# Transcription elongation factor SPT5 and a nanobody: a case study in side-chain recognition

The target is transcription elongation factor SPT5, in the form of the chain shown here, which may be only one domain of the protein.

Target sequence: GSSGSSGMSRGRGRRDNELIGQTVRISQGPYKGYIGVVKDATESTARVELHSTCQTISVDRQRLTTVGSRR

Starting nanobody sequence: QVQLQESGGGLVQAGGSLRLSCAASGQTSSIDAMGWFRQAPGKEREFVALIDSRIDITYYADSVQGRFTISRDNAETTVYLQMNSLKPEDTAVYYCAARDKDGADSEEGYGYWGQGTQVTVSS

Structure prediction before any mutation:
């Protein structure tokens, strides 16, 4: 993103614009194997809307792997 | 704003079975998942099982896989843990826990806890 994250530092988890909107696969834990789009993210967590269920879940960011951002 | 009440604990012989229940009350519409943890005397609390009510999946710790089954009542926010082939090492206080939409999928993401129910497996 060109300039979307400027000015956000308020002592709560800051948004990570590089992750929001990306397609990710959950690689560990109870939701392993699900794929979805990141709808929101902080330093430690992400809200992922799952392709298969259209449900949004909160997962630890360390459990996410981005799925091929280009070809 | 969510209260959890466990029941069904007790004393059982090794190889036996026991069914735990966890009833949730209060503002339960915000609950994304419910699960079970356990703590034996002198040990750290450990994960046992969870069920996610939104997508109806279950997940188990390796130590209980194939012996324990988590389920829920669709008409109520009551969760069950069917424990089969019990072993003395399953002896612990079993806690029901719940997390809301903001809770991550780690133990720290569970914001609501019951008081615990004792399960004792004798040999």
């Amino acid at each position: 993103g060109s300039s979307g994250s400027s000015g956000m530092s308020r002592g709560r988890g800051r948004r990570d614009n590089e992750l929001i909107g990306q397609t990710v696969r959950i690689s560990q834990g109870p939701y392993k194997g699900y794929i979805g789009v990141v709808k929101d993210a902080t330093e430690s967590t992400a809200r992922v809307e799952l392709h298969s269920t259209c449900q949004t879940i909160s997962v630890d960011r360390q459990r996410l792997t981005t799925v091929g951002s280009r070809r | 704003q969510v209260q959890l009440q466990e029941s069904g604990g007790g004393l059982v012989q090794a190889g036996g079975s026991l069914r735990l229940s966890c009833a949730a009350s209060g503002q339960t519409s915000s609950i994304d998942a419910m699960g079970w943890f356990r703590q034996a005397p002198g040990k750290e609390r450990e994960f046992v099982a969870l069920i996610d009510s939104r997508i109806d999946i279950t997940y188990y710790a390796d130590s209980v896989q194939g012996r324990f089954t988590i389920s829920r009542d669709n008409a109520e926010t009551t969760v069950y843990l069917q424990m089969n082939s019990l072993k003395p090492e399953d002896t612990a206080v079993y806690y029901c826990a719940a997390r809301d939409k903001d809770g991550a999928d780690s133990e720290e993401g569970y914001g609501y806890w019951g008081q615990g129910t004792q399960v004792t497996v004798s040999s």

Every structure and every effect on binding described here was computed, not measured at the bench.

## 1. A to F at position 33

The first mutation replaces A33, in the nanobody's CDR1, with F. It is predicted to be deleterious, so the starting design remains the template, the best design so far against which each mutation is compared. Residues are numbered sequentially along each chain as shown.

In the template, A33 makes only slight contact with the target's Y31, a loop residue. For F33 the model gives no placement firm enough to read contacts from. A likely reason is size: F is much larger than A, and this spot may have little room for the extra bulk.

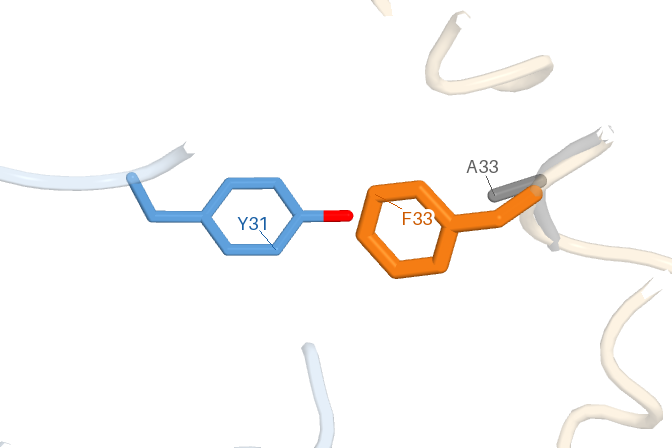
The A to F mutation at position 33, laid onto the template's pose, with the old side chain in gray, the new one in orange and the target's Y31 in blue. Dashes in these pictures mark polar contacts in a single prediction; a bond that most other predictions lack is treated as absent in the text.

## 2. Y to S at position 59

Here Y59, in CDR2, becomes S. The variant is inferior to the template by the score, and Y59 stays.

Y59 lies against G29 and P30, neighbors in a loop of the target. With S in its place, the model no longer settles on a reliable position for the residue. The target offers a small, mostly nonpolar surface here, which a broad aromatic ring can cover. S is small and polar, so the loss of that coverage probably accounts for the predicted harm.

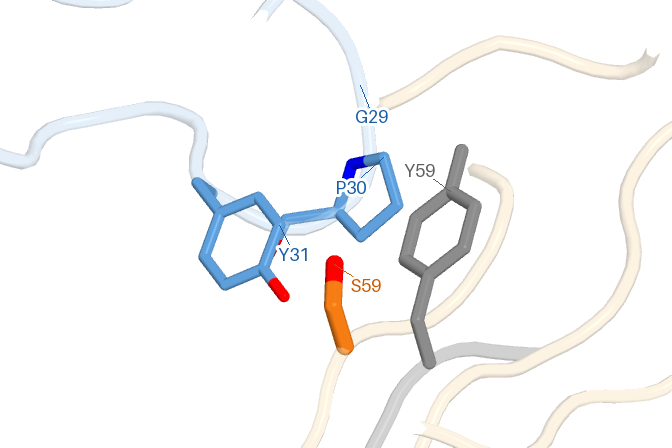
The Y to S mutation at position 59, shown with G29, P30 and Y31 of the target.

## 3. I to M at position 55

This mutation exchanges I55, in CDR2, for M. It is predicted to be neutral, and the template carries on unchanged.

I55 sits among five target residues: Y31, Y34, L50, T53 and Q55. M55 keeps its contacts with Y31, Y34 and L50 but loses those with T53 and Q55. Both side chains are nonpolar and similar in size, which may be why the exchange costs nothing overall. The contacts that survive are those with the two aromatic residues and the leucine, the more hydrophobic part of the patch.

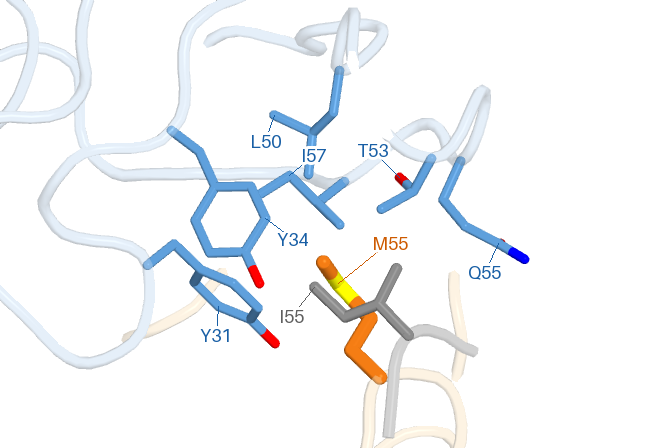
The I to M mutation at position 55, shown with Y31, Y34, L50, T53, Q55 and I57 of the target.

## 4. L to M at position 50

L50, also in CDR2, is changed to M. The mutation is predicted to be beneficial, by a plain margin, and M50 enters the template.

The direct contact hardly changes: L50 rests against the target's P30, and so does M50. Elsewhere, the backbone of the nanobody's K101 loses its hydrogen bond to the target's R47, which would not by itself suggest an improvement. M is as nonpolar as L and more flexible, so it suits a proline surface equally well, but the listed contacts do not explain why it should do better.

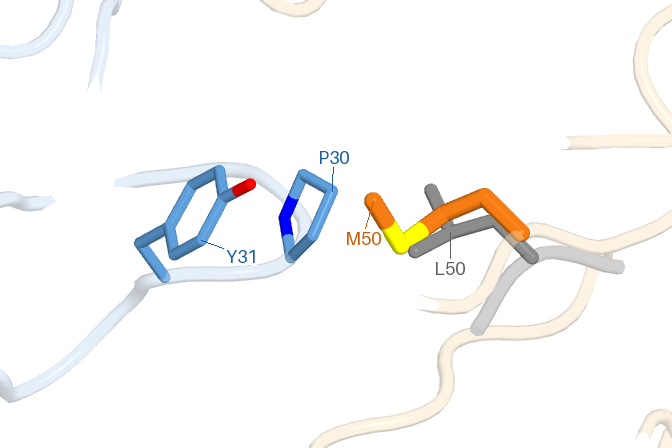
The L to M mutation at position 50, shown with P30 and Y31 of the target.

## 5. K to R at position 101

In this round K101, in CDR3, becomes R. The score places the variant level with the template, which keeps its K.

K101 meets the target through its backbone, which hydrogen-bonds to S58 on a strand. R101 makes the same backbone hydrogen bond. Its side chain is different, but the positive charge is retained, and no side-chain contact with the target is listed for either residue. With both the charge and the backbone contact preserved, a neutral prediction is unsurprising.

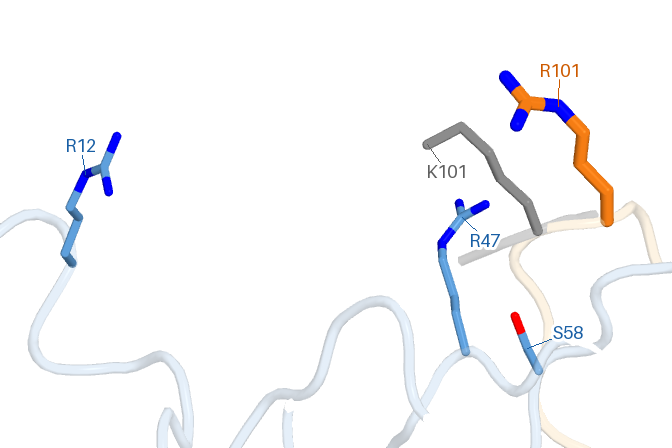
The K to R mutation at position 101, shown with R12, R47 and S58 of the target.

## 6. R to M at position 54

R54, in CDR2, gives way to M. This is expected to hurt binding, and the mutation is not carried forward.

The side chain of R54 does two things in the template: it lies along the target's Q55 and hydrogen-bonds to the backbone of T56. Both target residues are on the strand side of the site. M54 has no dependable placement in the model. M is also a long side chain, but it has neither the charge nor the hydrogen-bonding groups of R, so the lost polar contact is the likeliest source of the predicted cost.

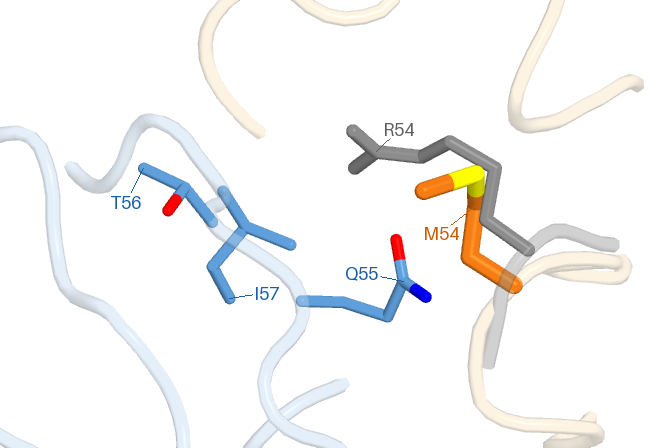
The R to M mutation at position 54, shown with Q55, T56 and I57 of the target.

## 7. D to Y at position 105

The mutation puts Y in place of D105, in CDR3. It is predicted to destabilize the complex severely, and D105 remains in the template.

D105 is heavily engaged. It forms a salt bridge with the target's R63, a helical residue, and its side chain hydrogen-bonds to the backbone of D60. Its own backbone also hydrogen-bonds to R63, and it touches P30, Y31 and V59. For Y105 no trustworthy arrangement emerges. Y has no negative charge to set against R63 and is far bulkier than D; either difference, or both, could be behind the large predicted loss.

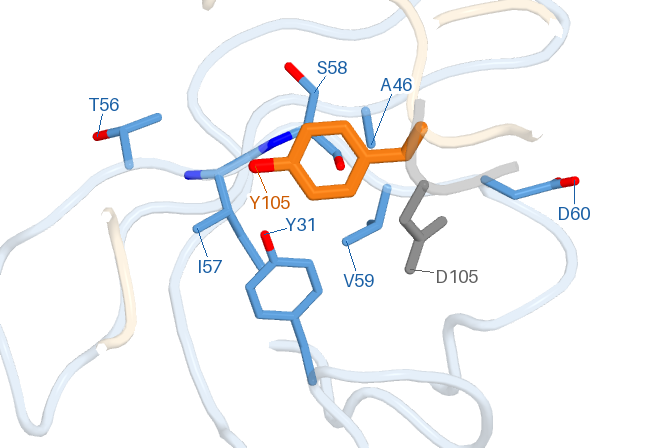
The D to Y mutation at position 105, laid onto the template's pose, shown with Y31, A46, T56, I57, S58, V59 and D60 of the target.

## 8. R to S at position 99

R99, in CDR3, is replaced by S. By the score the variant is inferior, and the template is kept as it was.

The contact at stake is a hydrogen bond from R99 to Y31 of the target. S can also form hydrogen bonds, but the model does not place S99 with any confidence. S is much shorter than R and uncharged, so it may simply fail to reach the partner that R99 engages.

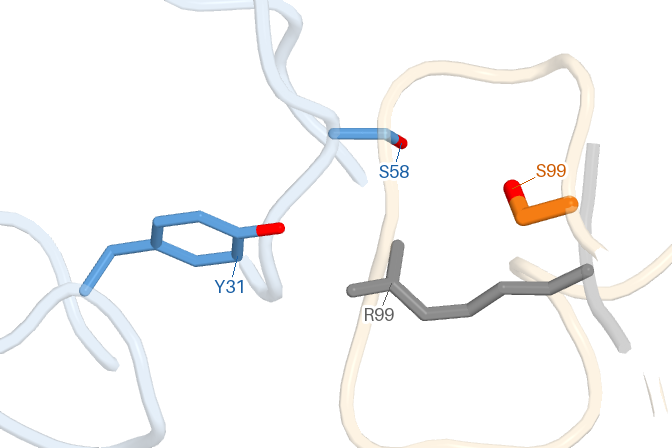
The R to S mutation at position 99, shown with Y31 and S58 of the target.

## 9. D to E at position 32

D32, in CDR1, is mutated to E. The change is predicted to stabilize the complex, again by a plain margin, and E32 joins M50 in the template.

D32 has no steady contact with the target. E32 forms a salt bridge with R47, a strand residue. Both side chains carry a negative charge, but E is longer, and that added reach plausibly makes the pairing possible. The gain has a price elsewhere: the nanobody's D105 loses its hydrogen bond to the backbone of D60 and its packing against R63. The prediction favors the mutation despite these losses.

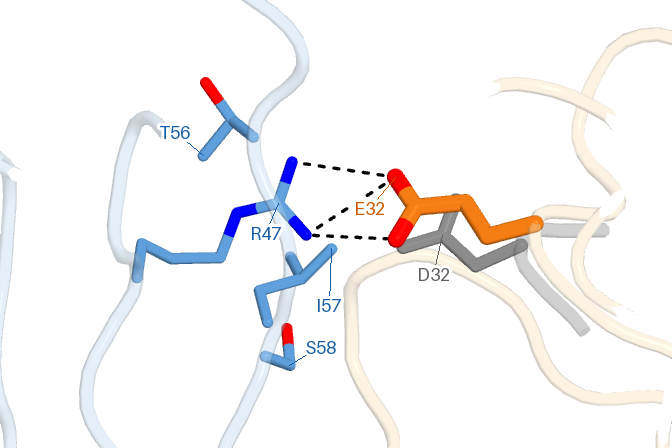
The D to E mutation at position 32, shown with R47, T56, I57 and S58 of the target.

## 10. Y to F at position 59

Position 59 comes up again, now with F in place of Y. The mutation is predicted to be neutral, and Y59 stays in the template.

Y59 and F59 make the same contacts, lying against G29 and P30. The only chemical difference between them is the hydroxyl group of Y, for which no hydrogen bond to the target is listed. The aromatic ring therefore seems to do the work here, consistent with the predicted cost of S at the same position.

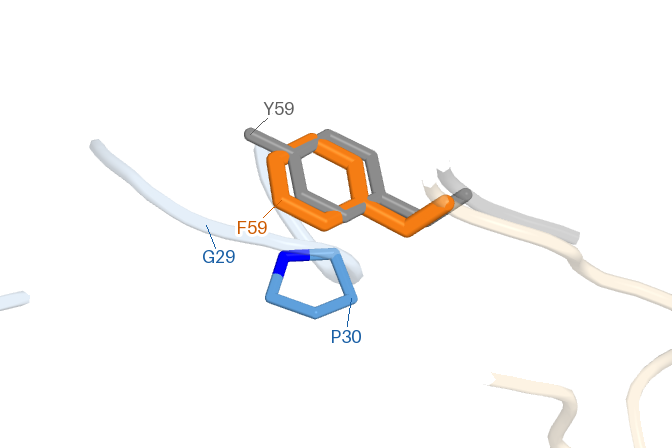
The Y to F mutation at position 59, shown with G29 and P30 of the target.

## 11. K to D at position 101

K101 is now changed to D. The outcome is strongly deleterious by prediction, and the template holds on to K101.

In the template, the listed contact is the hydrogen bond from the backbone of K101 to S58. The model finds no convincing position for D101. Since a backbone contact does not belong to any one side chain, it cannot explain the result on its own. The mutation does reverse the charge, whereas R, which preserves it, is tolerated. A need for positive charge here is a reasonable inference, though the contacts do not show what that charge would answer to.

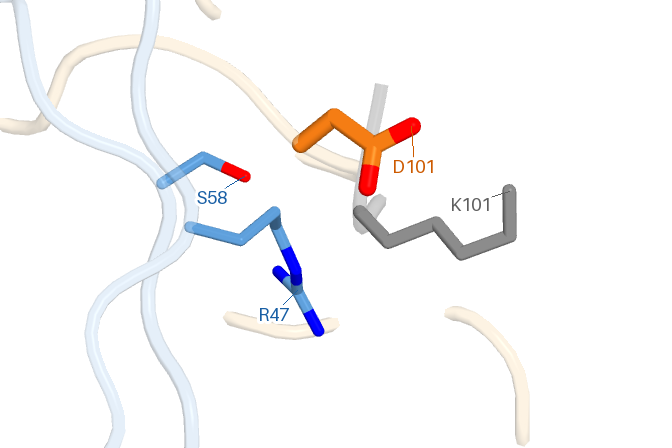
The K to D mutation at position 101, laid onto the template's pose, shown with R47 and S58 of the target.

## 12. Y to W at position 59

This time Y59 is exchanged for W. The score separates the variant from the template by no meaningful amount, and Y59 is retained.

W59 rests on G29 and P30 just as Y59 does. At a distance, the nanobody's I55 loses its contact with the target's L50, with no net predicted penalty. W is larger than Y but still aromatic and flat, so the loop appears to accept any of the three aromatic side chains.

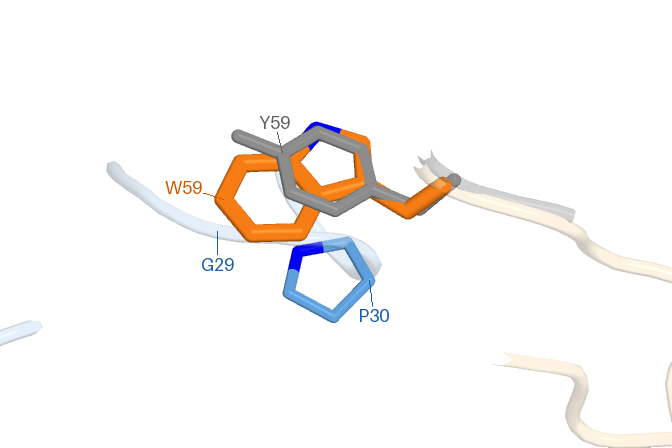
The Y to W mutation at position 59, shown with G29 and P30 of the target.

## 13. A to L at position 104

A104, in CDR3, becomes L. The mutation is predicted to be deleterious by a wide margin, and it is not adopted.

The contacts alone would suggest the opposite. A104 touches only V59 of the target, while L104 packs against T45, S58, V59 and D60, and the nanobody's I55 gains a contact with Y34. More contact does not mean a better fit, however. L is considerably larger than A, and crowding beside the strand is a plausible cause, although the contact list cannot confirm it.

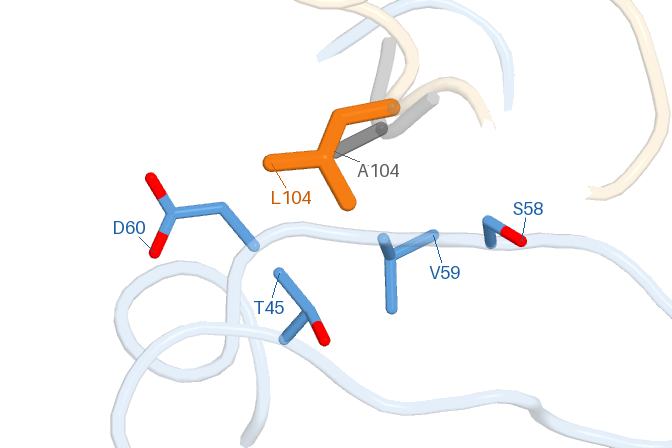
The A to L mutation at position 104, shown with T45, S58, V59 and D60 of the target.

## 14. A to G at position 104

The same residue, A104, is mutated to G. This is predicted to help, plainly so, and G104 is carried forward alongside M50 and E32.

G104 has only light contact with T45, S58, V59 and D60. The larger changes are at its neighbor, D105, whose side chain again hydrogen-bonds to the backbone of D60 and packs on R63. In exchange, D105 gives up its backbone hydrogen bond to R63 and sits near the like charge of D60. G is the smallest residue, and the relief of bulk beside the strand may be what allows D105 to settle this way.

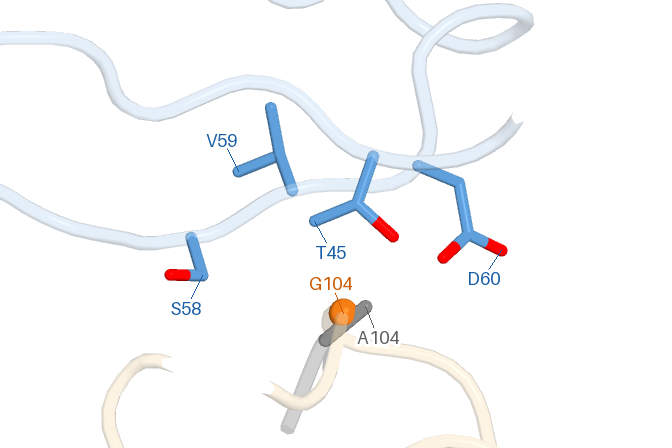
The A to G mutation at position 104, shown with T45, S58, V59 and D60 of the target.

## 15. R to Y at position 99

R99 is replaced by Y. The variant is far inferior by the score, and R99 is left in place.

R99 both hydrogen-bonds to and packs on the target's Y31. Y99 could in principle offer a ring and a hydroxyl group to the same partner, yet the model gives it no settled position. Like S, Y lacks the positive charge of R, a shared deficit that may explain why both are predicted to be harmful. Why Y should be the worse of the two is not evident from the contacts.

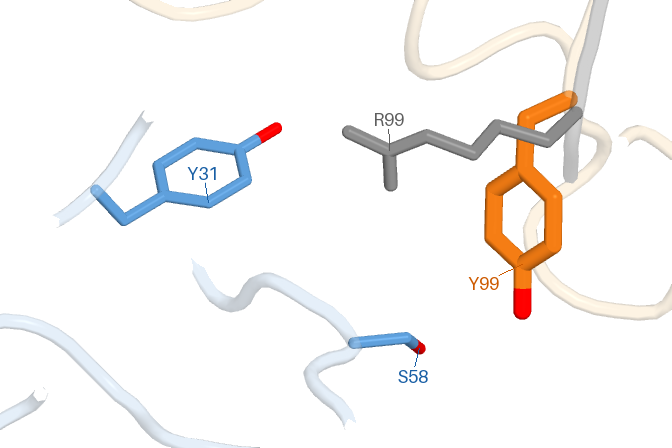
The R to Y mutation at position 99, laid onto the template's pose, shown with Y31 and S58 of the target.

## 16. Y to F at position 59

The Y to F mutation at position 59 returns, now in a template that carries G104. It is once more predicted to be neutral, and Y59 stays.

As before, both residues lie against G29 and P30 of the target. The hydroxyl group still appears dispensable, so the change at position 104 has not altered what is asked of position 59.

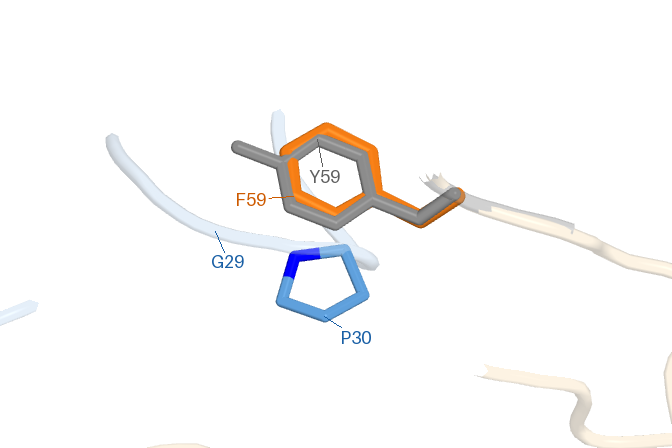
The Y to F mutation at position 59 in the template carrying G104, shown with G29 and P30 of the target.

## 17. D to W at position 105

D105 is changed to W. The complex is predicted to be strongly destabilized, and D105 is kept.

The template's D105 has a salt bridge with R63, a side-chain hydrogen bond to the backbone of D60, and packing against P30, Y31, V59 and R63. W105 cannot be placed with confidence. As with Y, the mutation removes the negative charge and adds a large ring, so the two effects remain entangled.

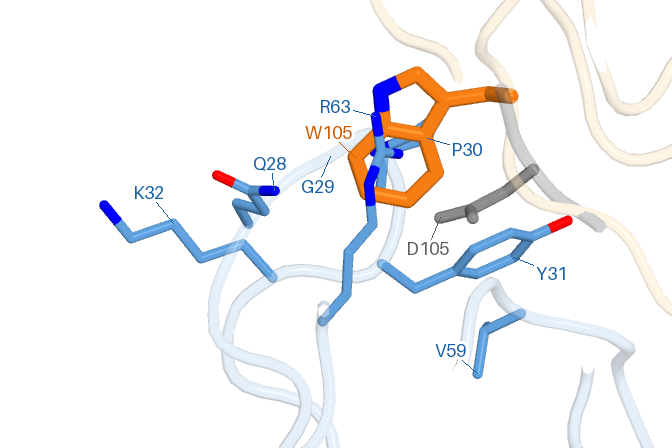
The D to W mutation at position 105, laid onto the template's pose, shown with Q28, G29, P30, Y31, K32, V59 and R63 of the target.

## The final design

The best design overall is the template that emerged from round 14. It carries three mutations relative to the start: D to E at position 32, L to M at position 50 and A to G at position 104. It is predicted to be far superior to the starting design, although its modelled interface is only moderately confident.

Final nanobody sequence: QVQLQESGGGLVQAGGSLRLSCAASGQTSSIEAMGWFRQAPGKEREFVAMIDSRIDITYYADSVQGRFTISRDNAETTVYLQMNSLKPEDTAVYYCAARDKDGGDSEEGYGYWGQGTQVTVSS

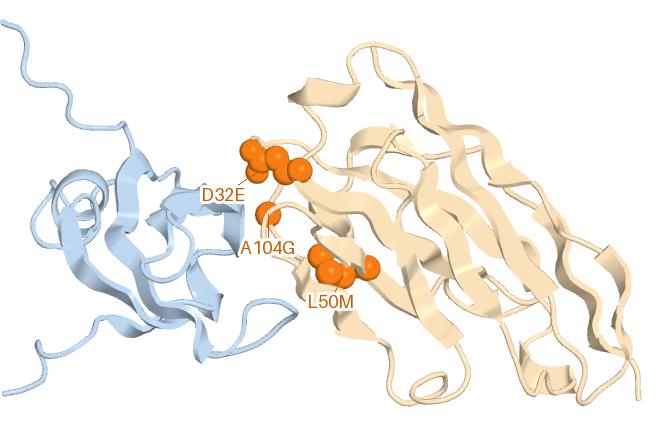
The whole final complex, with the target in pale blue, the nanobody in pale orange and the side chains that differ from the start as orange spheres.

## What this target wants from a binder

The predictions favor a binder that answers two positive charges on the target. D105 pairs with R63, and both replacements tested there, Y and W, are expected to be severely harmful. Because both are also bulky, the value of the charge itself is not isolated. E32 pairs with R47, and the longer acid is preferred to D.

The binder's own positive charges appear to matter too. R99 engages Y31, and neither S nor Y is a predicted substitute. R54 reaches Q55 and the backbone of T56, where M falls short. At position 101, K and R are equivalent by prediction while D is strongly unfavorable, for reasons the contacts leave partly open.

The loop at G29 and P30 calls for an aromatic side chain at position 59: Y, F and W score alike, and S does worse. Nonpolar side chains suit the rest of CDR2. At position 55, I and M are interchangeable, and at position 50, M is favored over L.

Finally, the predictions advise against bulk where the binder runs close to the target. At position 104, G is preferred to A, and L is strongly disfavored despite touching more of the target. At position 33, F is expected to hurt where A is accepted. Extra contact there is a poor guide to a better design.